# Swap by swap: a minibinder for a DapH/DapD/GlmU-related protein

The target is a DapH/DapD/GlmU-related protein from Salinibacter ruber.

Target sequence: MIRFLTSQGGGARGTETCSCSPAEDINAGAAAPILIGDDVFVGMEALILKGVTIGEGAVVGAGSVVTQDVPSRTVVAGNPATVVREL

Starting binder sequence: SLEEAMRAAKTADEMVAALNAFEKDAERTFREQGKEEEIPVFEIEKNMHVQVAERIYKERGGEELQRRGGQMYMEMQIILNILLQ

A model of the two together, with the target as the first chain:
């Protein structure tokens, strides 16, 4: 079972104003798709945060929390997930 | 068989015992095929499944853990096959 967790980044980029703030500041986290390459294995109960790209052939260990992009053909595990093996 | 043991496990302790037995069998396979460097990686993956099994048992109970046994077995087999390539 693959689980996707999306969350809004709350960071402000400079002084906040309420009048017609530039869309790029407001939407920084809202359009952050998860991109998963071919031949990826995702273990049960893993959480992949928004905006993460998982390269082709990667393995995400069970129960891992993926907070950063995963290079192609690597094994990542843990919370936060880190590379444990290059395939 | 290990598959039957994992499908029948109703407690975290039973599932952990089966996962450890799976890892021990996998170590023999890695050694037989000259892939000993993969053993530490497979052990990490087994420990991740142990943590998941313990969490499922604690949060959702033994019946849910038992329902997940087949998936745990399949995932361990998939990871083993990936690392043997």
């Amino acid at each position: 079972m693959i689980r996707f967790l999306t969350s809004q980044g709350g960071g402000a980029r400079g002084t906040e104003t309420c009048s017609c703030s530039p869309a790029e500041d407001i939407n920084a986290g809202a359009a952050a798709p998860i991109l998963i390459g071919d031949d990826v294995f995702v273990g049960m109960e893993a959480l992949i945060l928004k905006g993460v790209t998982i390269g082709e052939g990667a393995v995400v260990g069970a129960g891992s929390v993926v907070t950063q992009d995963v290079p192609s053909r690597t094994v990542v595990a843990g919370n936060p997930a880190t590379v444990v093996r290059e395939l | 068989s290990l598959e039957e043991a994992m499908r029948a496990a109703k407690t975290a302790d039973e599932m952990v015992a089966a996962l450890n037995a799976f890892e021990k069998d996998a170590e023999r396979t890695f050694r037989e095929q000259g892939k000993e460097e993969e053993i530490p990686v497979f052990e990490i993956e087994k420990n991740m499944h142990v943590q998941v099994a313990e969490r499922i048992y604690k949060e959702r109970g033994g019946e849910e853990l038992q329902r997940r046994g087949g998936q745990m077995y399949m995932e361990m087999q998939i990871i083993l096959n990936i690392l043997l390539q």

Every structure and outcome described here is a computational prediction, not a measurement.

## 1. Arg60Ser, Met72Leu and Glu75Asp

The starting binder is the first reference. Its Arg60 forms a salt bridge with target Glu45, and its Met72 touches target Met44. Its Glu75 lies against target Phe41, Gly43 and Met44 and hydrogen-bonds to the Met44 backbone.

The calculation disfavors this candidate. Leu72 still touches target Met44, but Ser60 loses the salt bridge, and the shorter Asp75 keeps the hydrogen bond while leaving target Gly43. Either loss could contribute.

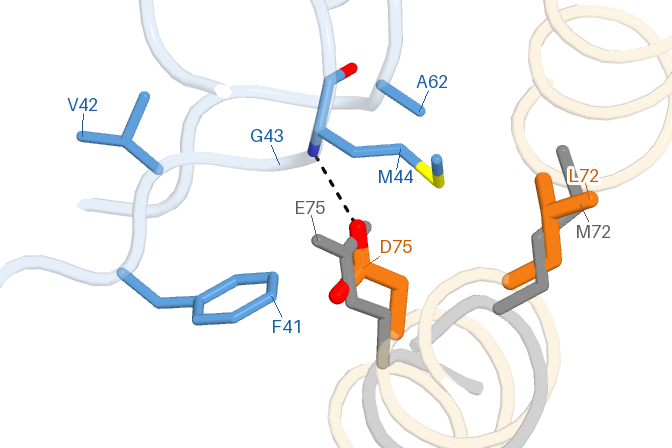
Binder swaps Glu75Asp and Met72Leu, with old side chains gray and new ones orange, near target Phe41, Gly43 and Met44 in blue. These views use one predicted model apiece and draw its polar contacts as dashes; the discussion ignores those that don't recur across predictions.

## 2. Glu38Asp, Met72Phe and Asn81Gln

Binder Glu38 pairs with target Arg85, binder Met72 rests on target Met44, and binder Asn81 has no stable partner on the target.

This candidate is favored and becomes the reference, carrying all three swaps forward. Asp38 keeps the salt bridge, Phe72 stays on target Met44, and Gln81 remains unengaged. An aromatic ring often sits well against methionine, which may help, but the partners are unchanged and no swap can be credited alone.

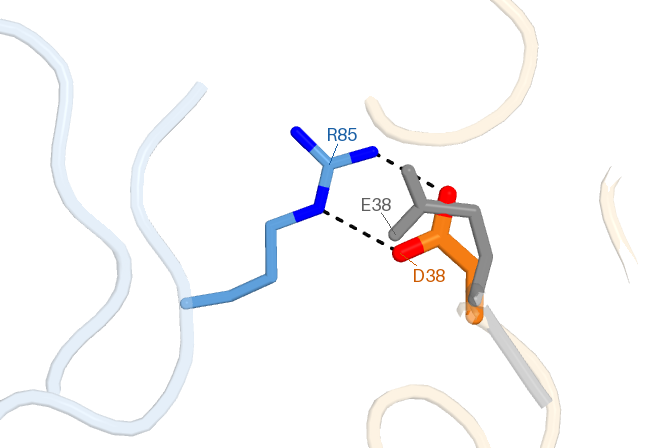
Binder swap Glu38Asp beside target Arg85.

## 3. Ile82Met

Near the end of the binder's fourth helix, Ile82 makes hydrophobic contact with target Val59 and Leu87.

The swap is strongly disfavored by the calculation. Met82 touches target Val59 but loses Leu87. In this reference, branched isoleucine may fit between them better than flexible methionine does.

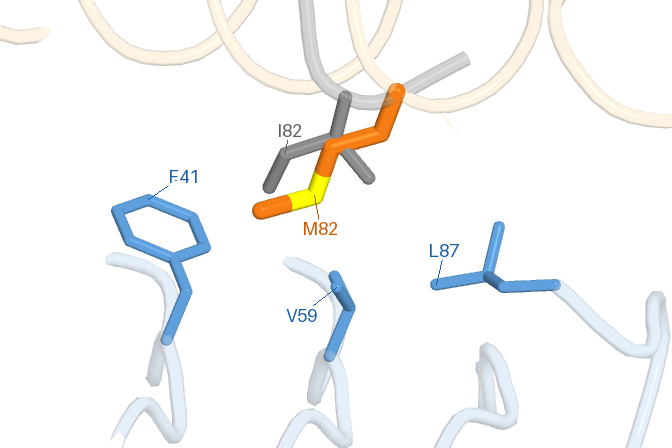
Binder swap Ile82Met with target Phe41, Val59 and Leu87.

## 4. Glu75Val

Binder Glu75 reaches from the fourth helix to the target loop bearing Phe41, Gly43 and Met44, where it hydrogen-bonds to the backbone.

The calculation strongly disfavors valine here. It still touches target Phe41 and Met44, but leaves Gly43 and has no side-chain group to make the hydrogen bond. Other contacts shift too, and binder Arg60 loses its salt bridge. The glutamate probably acts as an anchor that positions the surrounding interface.

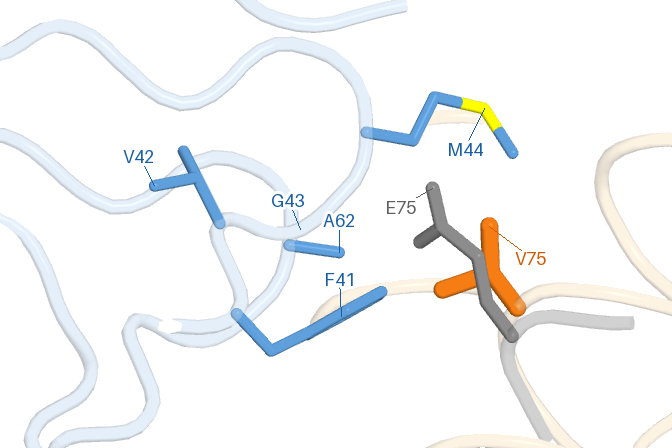
Binder swap Glu75Val against target Phe41, Gly43 and Met44.

## 5. Val52Ile, Arg55Asp and Ile78Val

Binder Val52 touches target Met44, Glu45 and Ala62. In this reference, binder Arg55 forms a salt bridge with that same Glu45, while binder Ile78 leans on target Phe41.

Together the swaps are disfavored. Ile52 and Val78 keep their partners, but Asp55 disengages, and binder Arg60 also loses its bridge to target Glu45. Putting a negative charge near that acid is a plausible cause, though the other swaps may share the blame.

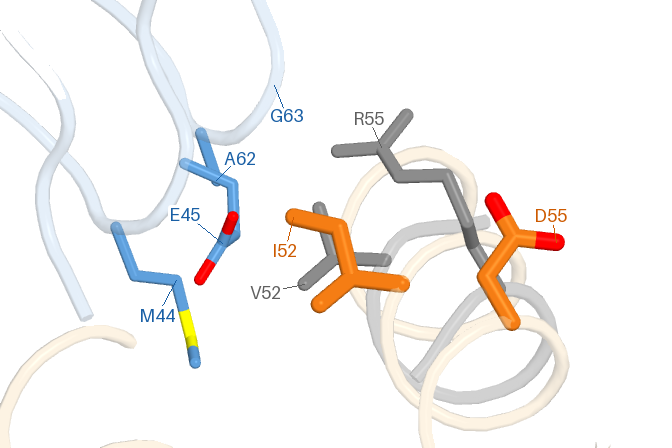
Binder swaps Val52Ile and Arg55Asp near target Met44, Glu45 and Ala62.

## 6. Asp38Trp, Met48Ile and Arg60Ile

All three positions lie on the binder's third helix. Asp38 and Arg60 form salt bridges with target Arg85 and Glu45, respectively, and between them Met48 covers target Ala62, Gly63 and Gly78.

This candidate is strongly disfavored, and the calculation cannot place it reliably on the target, so there are no new contacts to interpret. Removing both charges while putting a branched residue at position 48 may take away too much support at once.

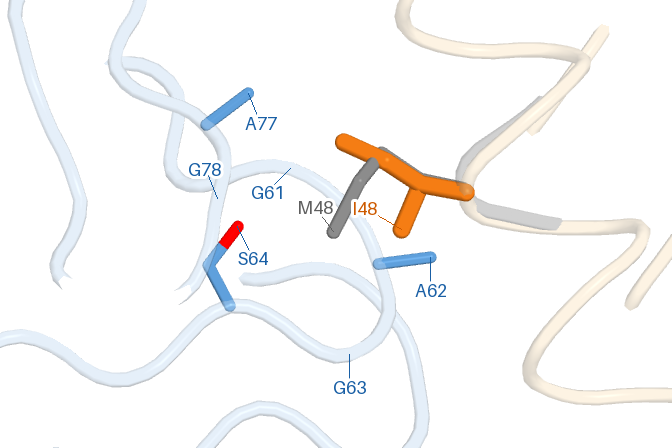
Binder swap Met48Ile, with the candidate overlaid on the reference pose, near target Ala62, Gly63 and Gly78.

## 7. Glu45Leu

The binder's own Glu45, on the third helix, only grazes target Gly61, Ala62, Val75, Val76 and Ala77.

The calculation favors leucine, and this candidate becomes the reference. Leu45 settles against target Val75. Binder Val41 gains target Val84, binder Met48 trades target Gly63 for Ala77, and binder Ile82 loses target Leu87. The patch facing position 45 is largely nonpolar, so leucine probably suits it better than a carboxylate, which is costly to remove from water.

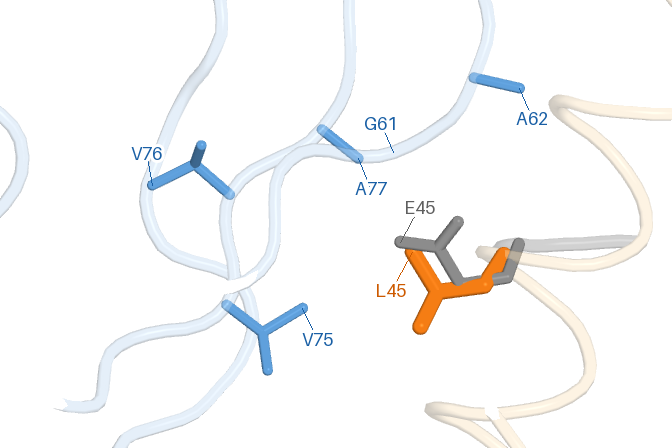
Binder swap Glu45Leu facing target Ala62, Val75 and Ala77.

## 8. Ile82Met

The swap from candidate 3 returns, now with Leu45 in the binder. Here Ile82 rests on target Val59 alone.

The calculation shows no real preference, so the reference keeps isoleucine. Met82 touches target Phe41, Gly57 and Val59, and binder Leu83 picks up target Leu87. Perhaps the earlier penalty disappears because position 82 no longer has a Leu87 contact to lose. A swap's effect can depend on the rest of the design.

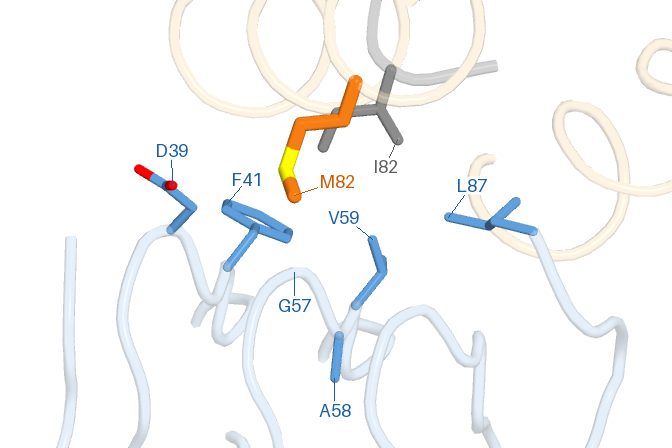
Binder swap Ile82Met among target Phe41, Gly57, Val59 and Leu87.

## 9. Val41Phe, Ile78Tyr and Leu83Gln

Binder Val41 sits against target Val84 and Arg85, binder Ile78 meets target Phe41, and binder Leu83 brushes target Leu87.

The combination is strongly disfavored. Both new rings keep the old partners, Gln83 just reaches target Arg85, and binder Ile44 loses target Val84. The bulkier side chains may disturb a close fit, but these modest contact changes do not fully explain so large a penalty.

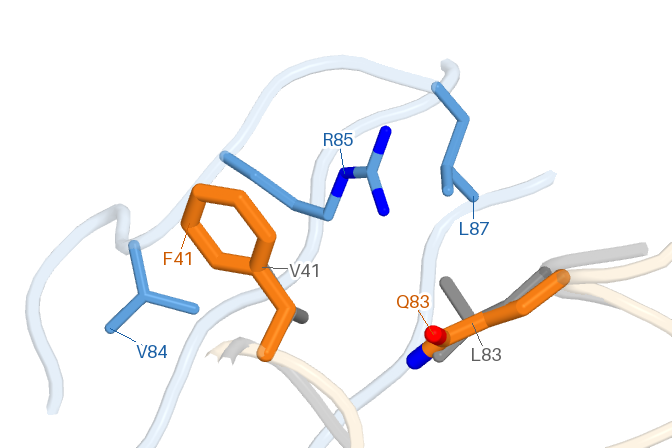
Binder swaps Val41Phe and Leu83Gln with target Val84, Arg85 and Leu87.

## 10. Met48Phe, Glu75Arg and Leu83Phe

Binder Met48 covers target Ala62, Ala77 and Gly78. Binder Glu75 holds the backbone of target Met44, and binder Leu83 lightly touches target Leu87.

The calculation strongly disfavors this set. Phe48 keeps the same partners and Phe83 makes fuller contact with target Leu87. Arg75, however, leaves target Gly43 and hydrogen-bonds to the backbone of Val42 instead of Met44. Arginine donates hydrogen bonds where glutamate accepts them, so a lost anchor is a likely contributor, as in candidate 4.

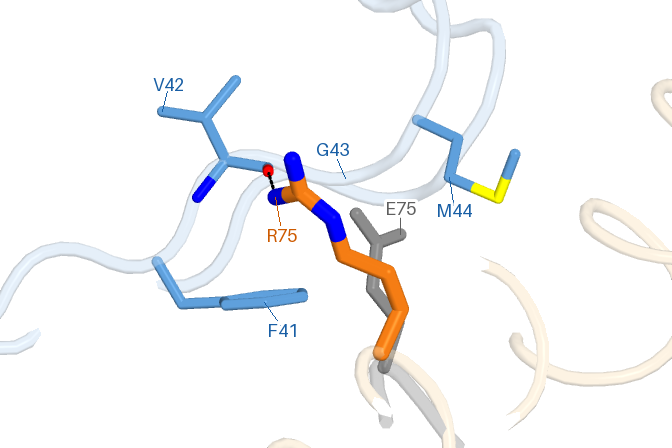
Binder swap Glu75Arg along target Phe41, Val42, Gly43 and Met44.

## 11. Asp38Tyr

Binder Asp38 lies against target Arg85 and forms a salt bridge with it.

Tyrosine is neither favored nor disfavored, and the reference stands. Tyr38 only skims target Arg85 and Leu87, but neighboring binder Glu37 takes over the salt bridge, which may offset the loss.

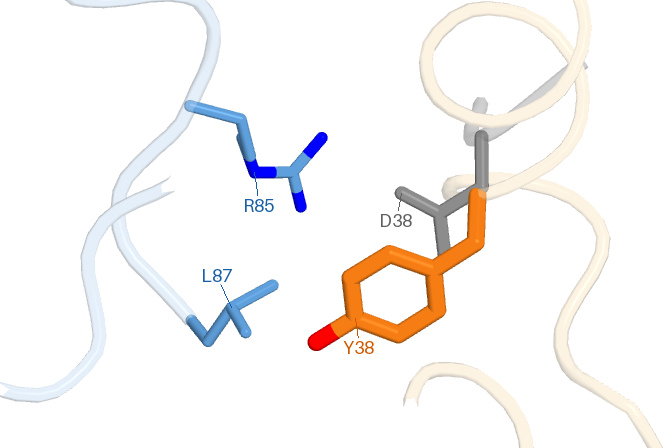
Binder swap Asp38Tyr near target Arg85 and Leu87.

## 12. Gln71Asn

Gln71, on the binder's fourth helix, is among the side chains surrounding target Met44.

The candidate comes out about level with the reference and is not kept. The shorter Asn71 hardly reaches target Met44, and binder Arg68 slips off it too. These contacts appear dispensable, perhaps because other binder residues still cover the methionine.

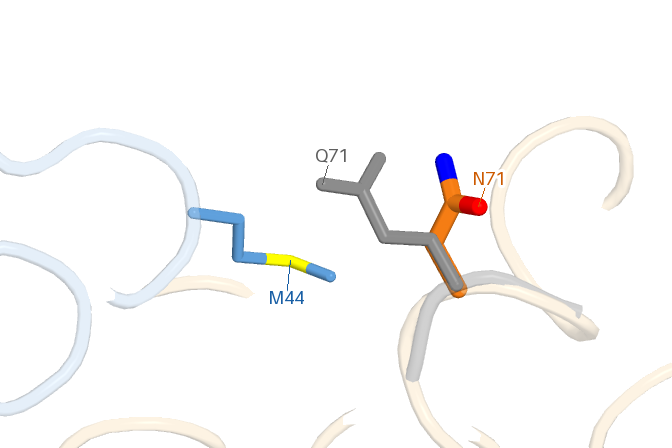
Binder swap Gln71Asn beside target Met44.

## 13. Asp38Leu

Binder Asp38, the charged partner of target Arg85, is exchanged for a nonpolar residue of similar shape.

The calculation is essentially indifferent, so aspartate stays. Leu38 makes only glancing contact with target Arg85 and Leu87, while the backbone of binder Glu37 hydrogen-bonds to Arg85. Binder Val41 and Leu45 also gain nonpolar contacts. The salt bridge at position 38 seems replaceable.

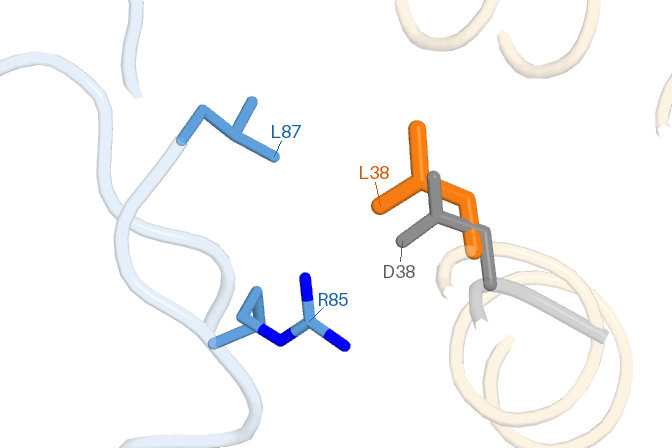
Binder swap Asp38Leu with target Arg85 and Leu87.

## 14. Val52Thr

Binder Val52 touches target Met44, Glu45 and Ala62. Threonine keeps its shape but replaces a methyl group with a hydroxyl.

Neither version is clearly favored, and valine remains. Thr52 retains only target Glu45, while binder Glu37 gains a backbone hydrogen bond to target Arg85. The lost nonpolar contacts may matter little, or may be offset by that gain.

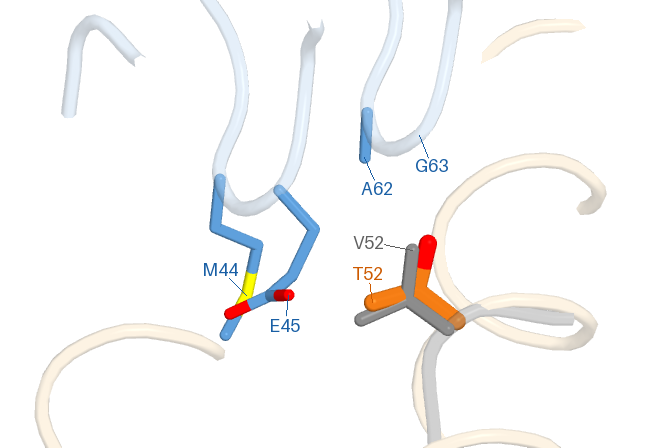
Binder swap Val52Thr facing target Met44, Glu45 and Ala62.

## 15. Met48Trp

Binder Met48 stretches over the small target residues Ala62, Ala77 and Gly78.

The calculation treats tryptophan about the same, leaving the reference unchanged. Trp48 keeps target Ala77 and Gly78 but loses Ala62. These small residues apparently leave room for a large ring without rewarding the extra bulk.

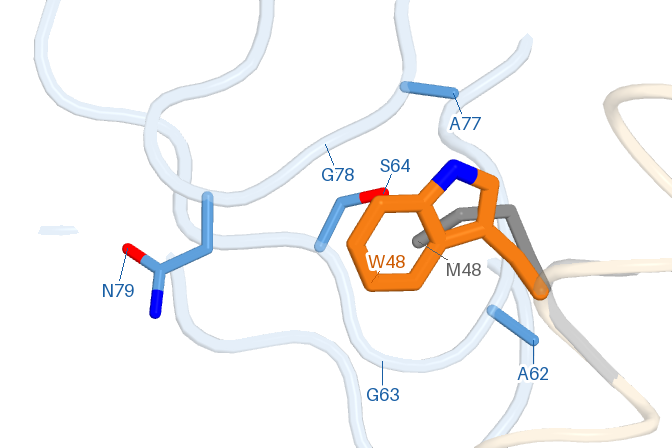
Binder swap Met48Trp over target Ala62, Ala77 and Gly78.

## 16. Ile56Lys, Phe72Met and Glu75Asp

Binder Ile56 makes slight contact with target Met44 and Glu45. Binder Phe72 and Glu75 both engage Met44, the latter also touching target Phe41 and Gly43.

The outcome is a disfavored candidate. Lys56 bridges to target Glu45 but comes close to the like-charged target Arg3, and binder Arg60 loses its own bridge. Met72 still touches target Met44. Asp75 keeps the backbone hydrogen bond but otherwise rests only on target Phe41. Charge repulsion, the shorter acid and the missing ring could each contribute.

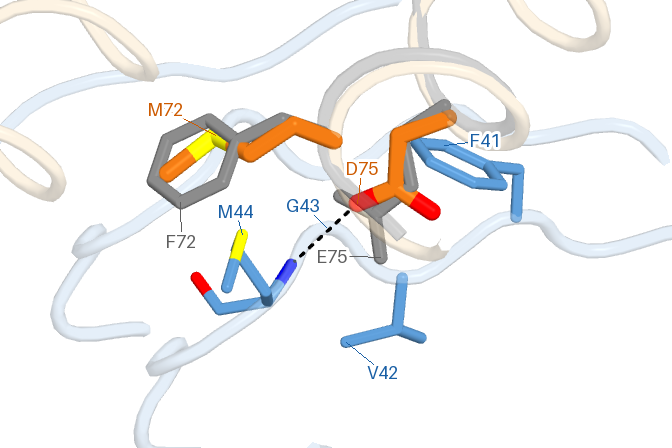
Binder swaps Glu75Asp and Phe72Met near target Phe41, Gly43 and Met44.

## 17. Asp38Glu, Arg55Lys and Gln77Met

Binder Asp38 pairs with target Arg85. Binder Arg55 now only grazes target Glu45 and Gly63, and binder Gln77 has no lasting target contact.

The calculation finds little to choose between candidate and reference, so none of the swaps is carried forward. Glu38 preserves the salt bridge, while Lys55 and Met77 make no stable contact. With every charge conserved, the target probably meets much the same surface.

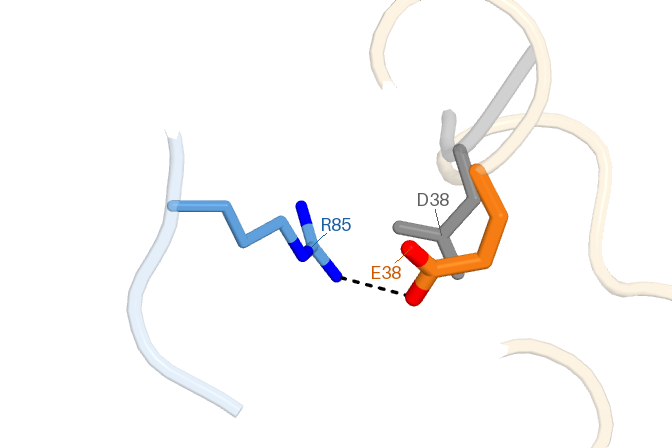
Binder swap Asp38Glu beside target Arg85.

## 18. Arg55His

Binder Arg55 sits on the third helix, just within reach of target Glu45 and Gly63.

Histidine is neither favored nor disfavored, and arginine stays. His55 has no steady hold on the target, suggesting that this reference does not need a positive charge here. That does not show that a negative one, as in candidate 5, would be harmless.

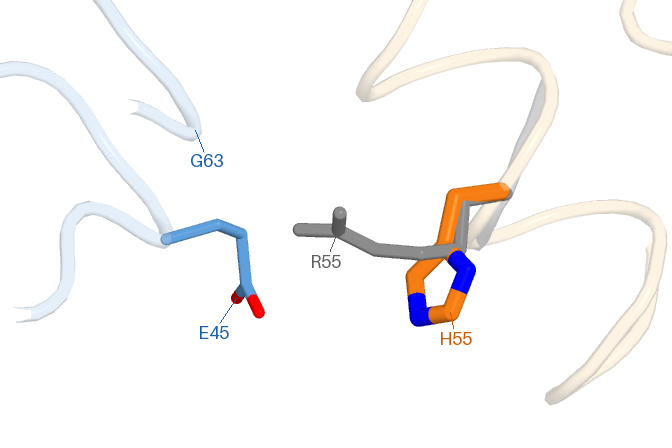
Binder swap Arg55His near target Glu45 and Gly63.

## What the predictions favor for this target

The best design is candidate 7, which carries Glu38Asp, Glu45Leu, Met72Phe and Asn81Gln. The calculation strongly favors it over the start and predicts its interface with confidence.

Final binder sequence: SLEEAMRAAKTADEMVAALNAFEKDAERTFREQGKEEDIPVFEILKNMHVQVAERIYKERGGEELQRRGGQFYMEMQIILQILLQ

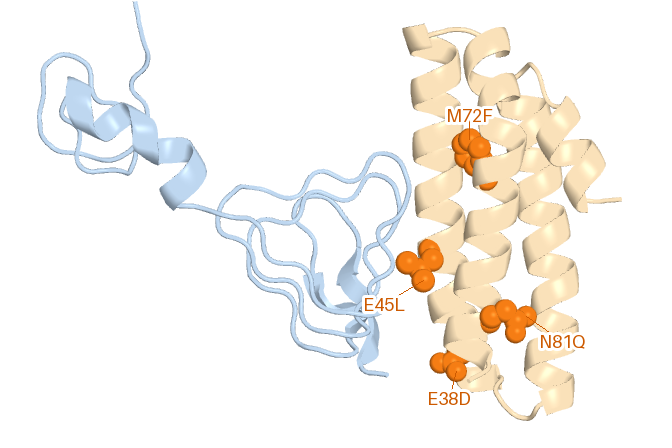
The whole final complex, with the target pale blue, the binder pale orange and side chains that differ from the start as orange spheres.

The predictions favor a largely nonpolar face on the binder's third and fourth helices, with a polar anchor. Single swaps give the clearest evidence at binder position 45, where leucine is preferred to glutamate against target Val75, and at binder position 75, where glutamate hydrogen-bonds to the backbone of target Met44. Every candidate replacing that anchor is disfavored, although only valine is tested alone.

Around these positions, the favored binder sets Val41 and Ile44 against target Val84, and Met48 over target Ala62, Ala77 and Gly78. Its His49, Val52 and Phe72 surround target Met44, its Ile78 and Ile79 meet target Phe41, and its Ile82 meets target Val59. Positive charges at binder Arg60 and Arg68 complement target Glu45. Every candidate that loses the Arg60 bridge is disfavored, though always with other changes present.

Binder positions 38, 48, 52, 55 and 71 tolerate the single swaps tried, without gain, while methionine at 82 is neutral or strongly disfavored depending on context. The predictions argue against removing the Glu75 anchor or leaving an acid at binder position 45. More tentatively, since these swaps come only in groups, they argue against an acid at 55, lysine at 56 and large rings at 41 and 78.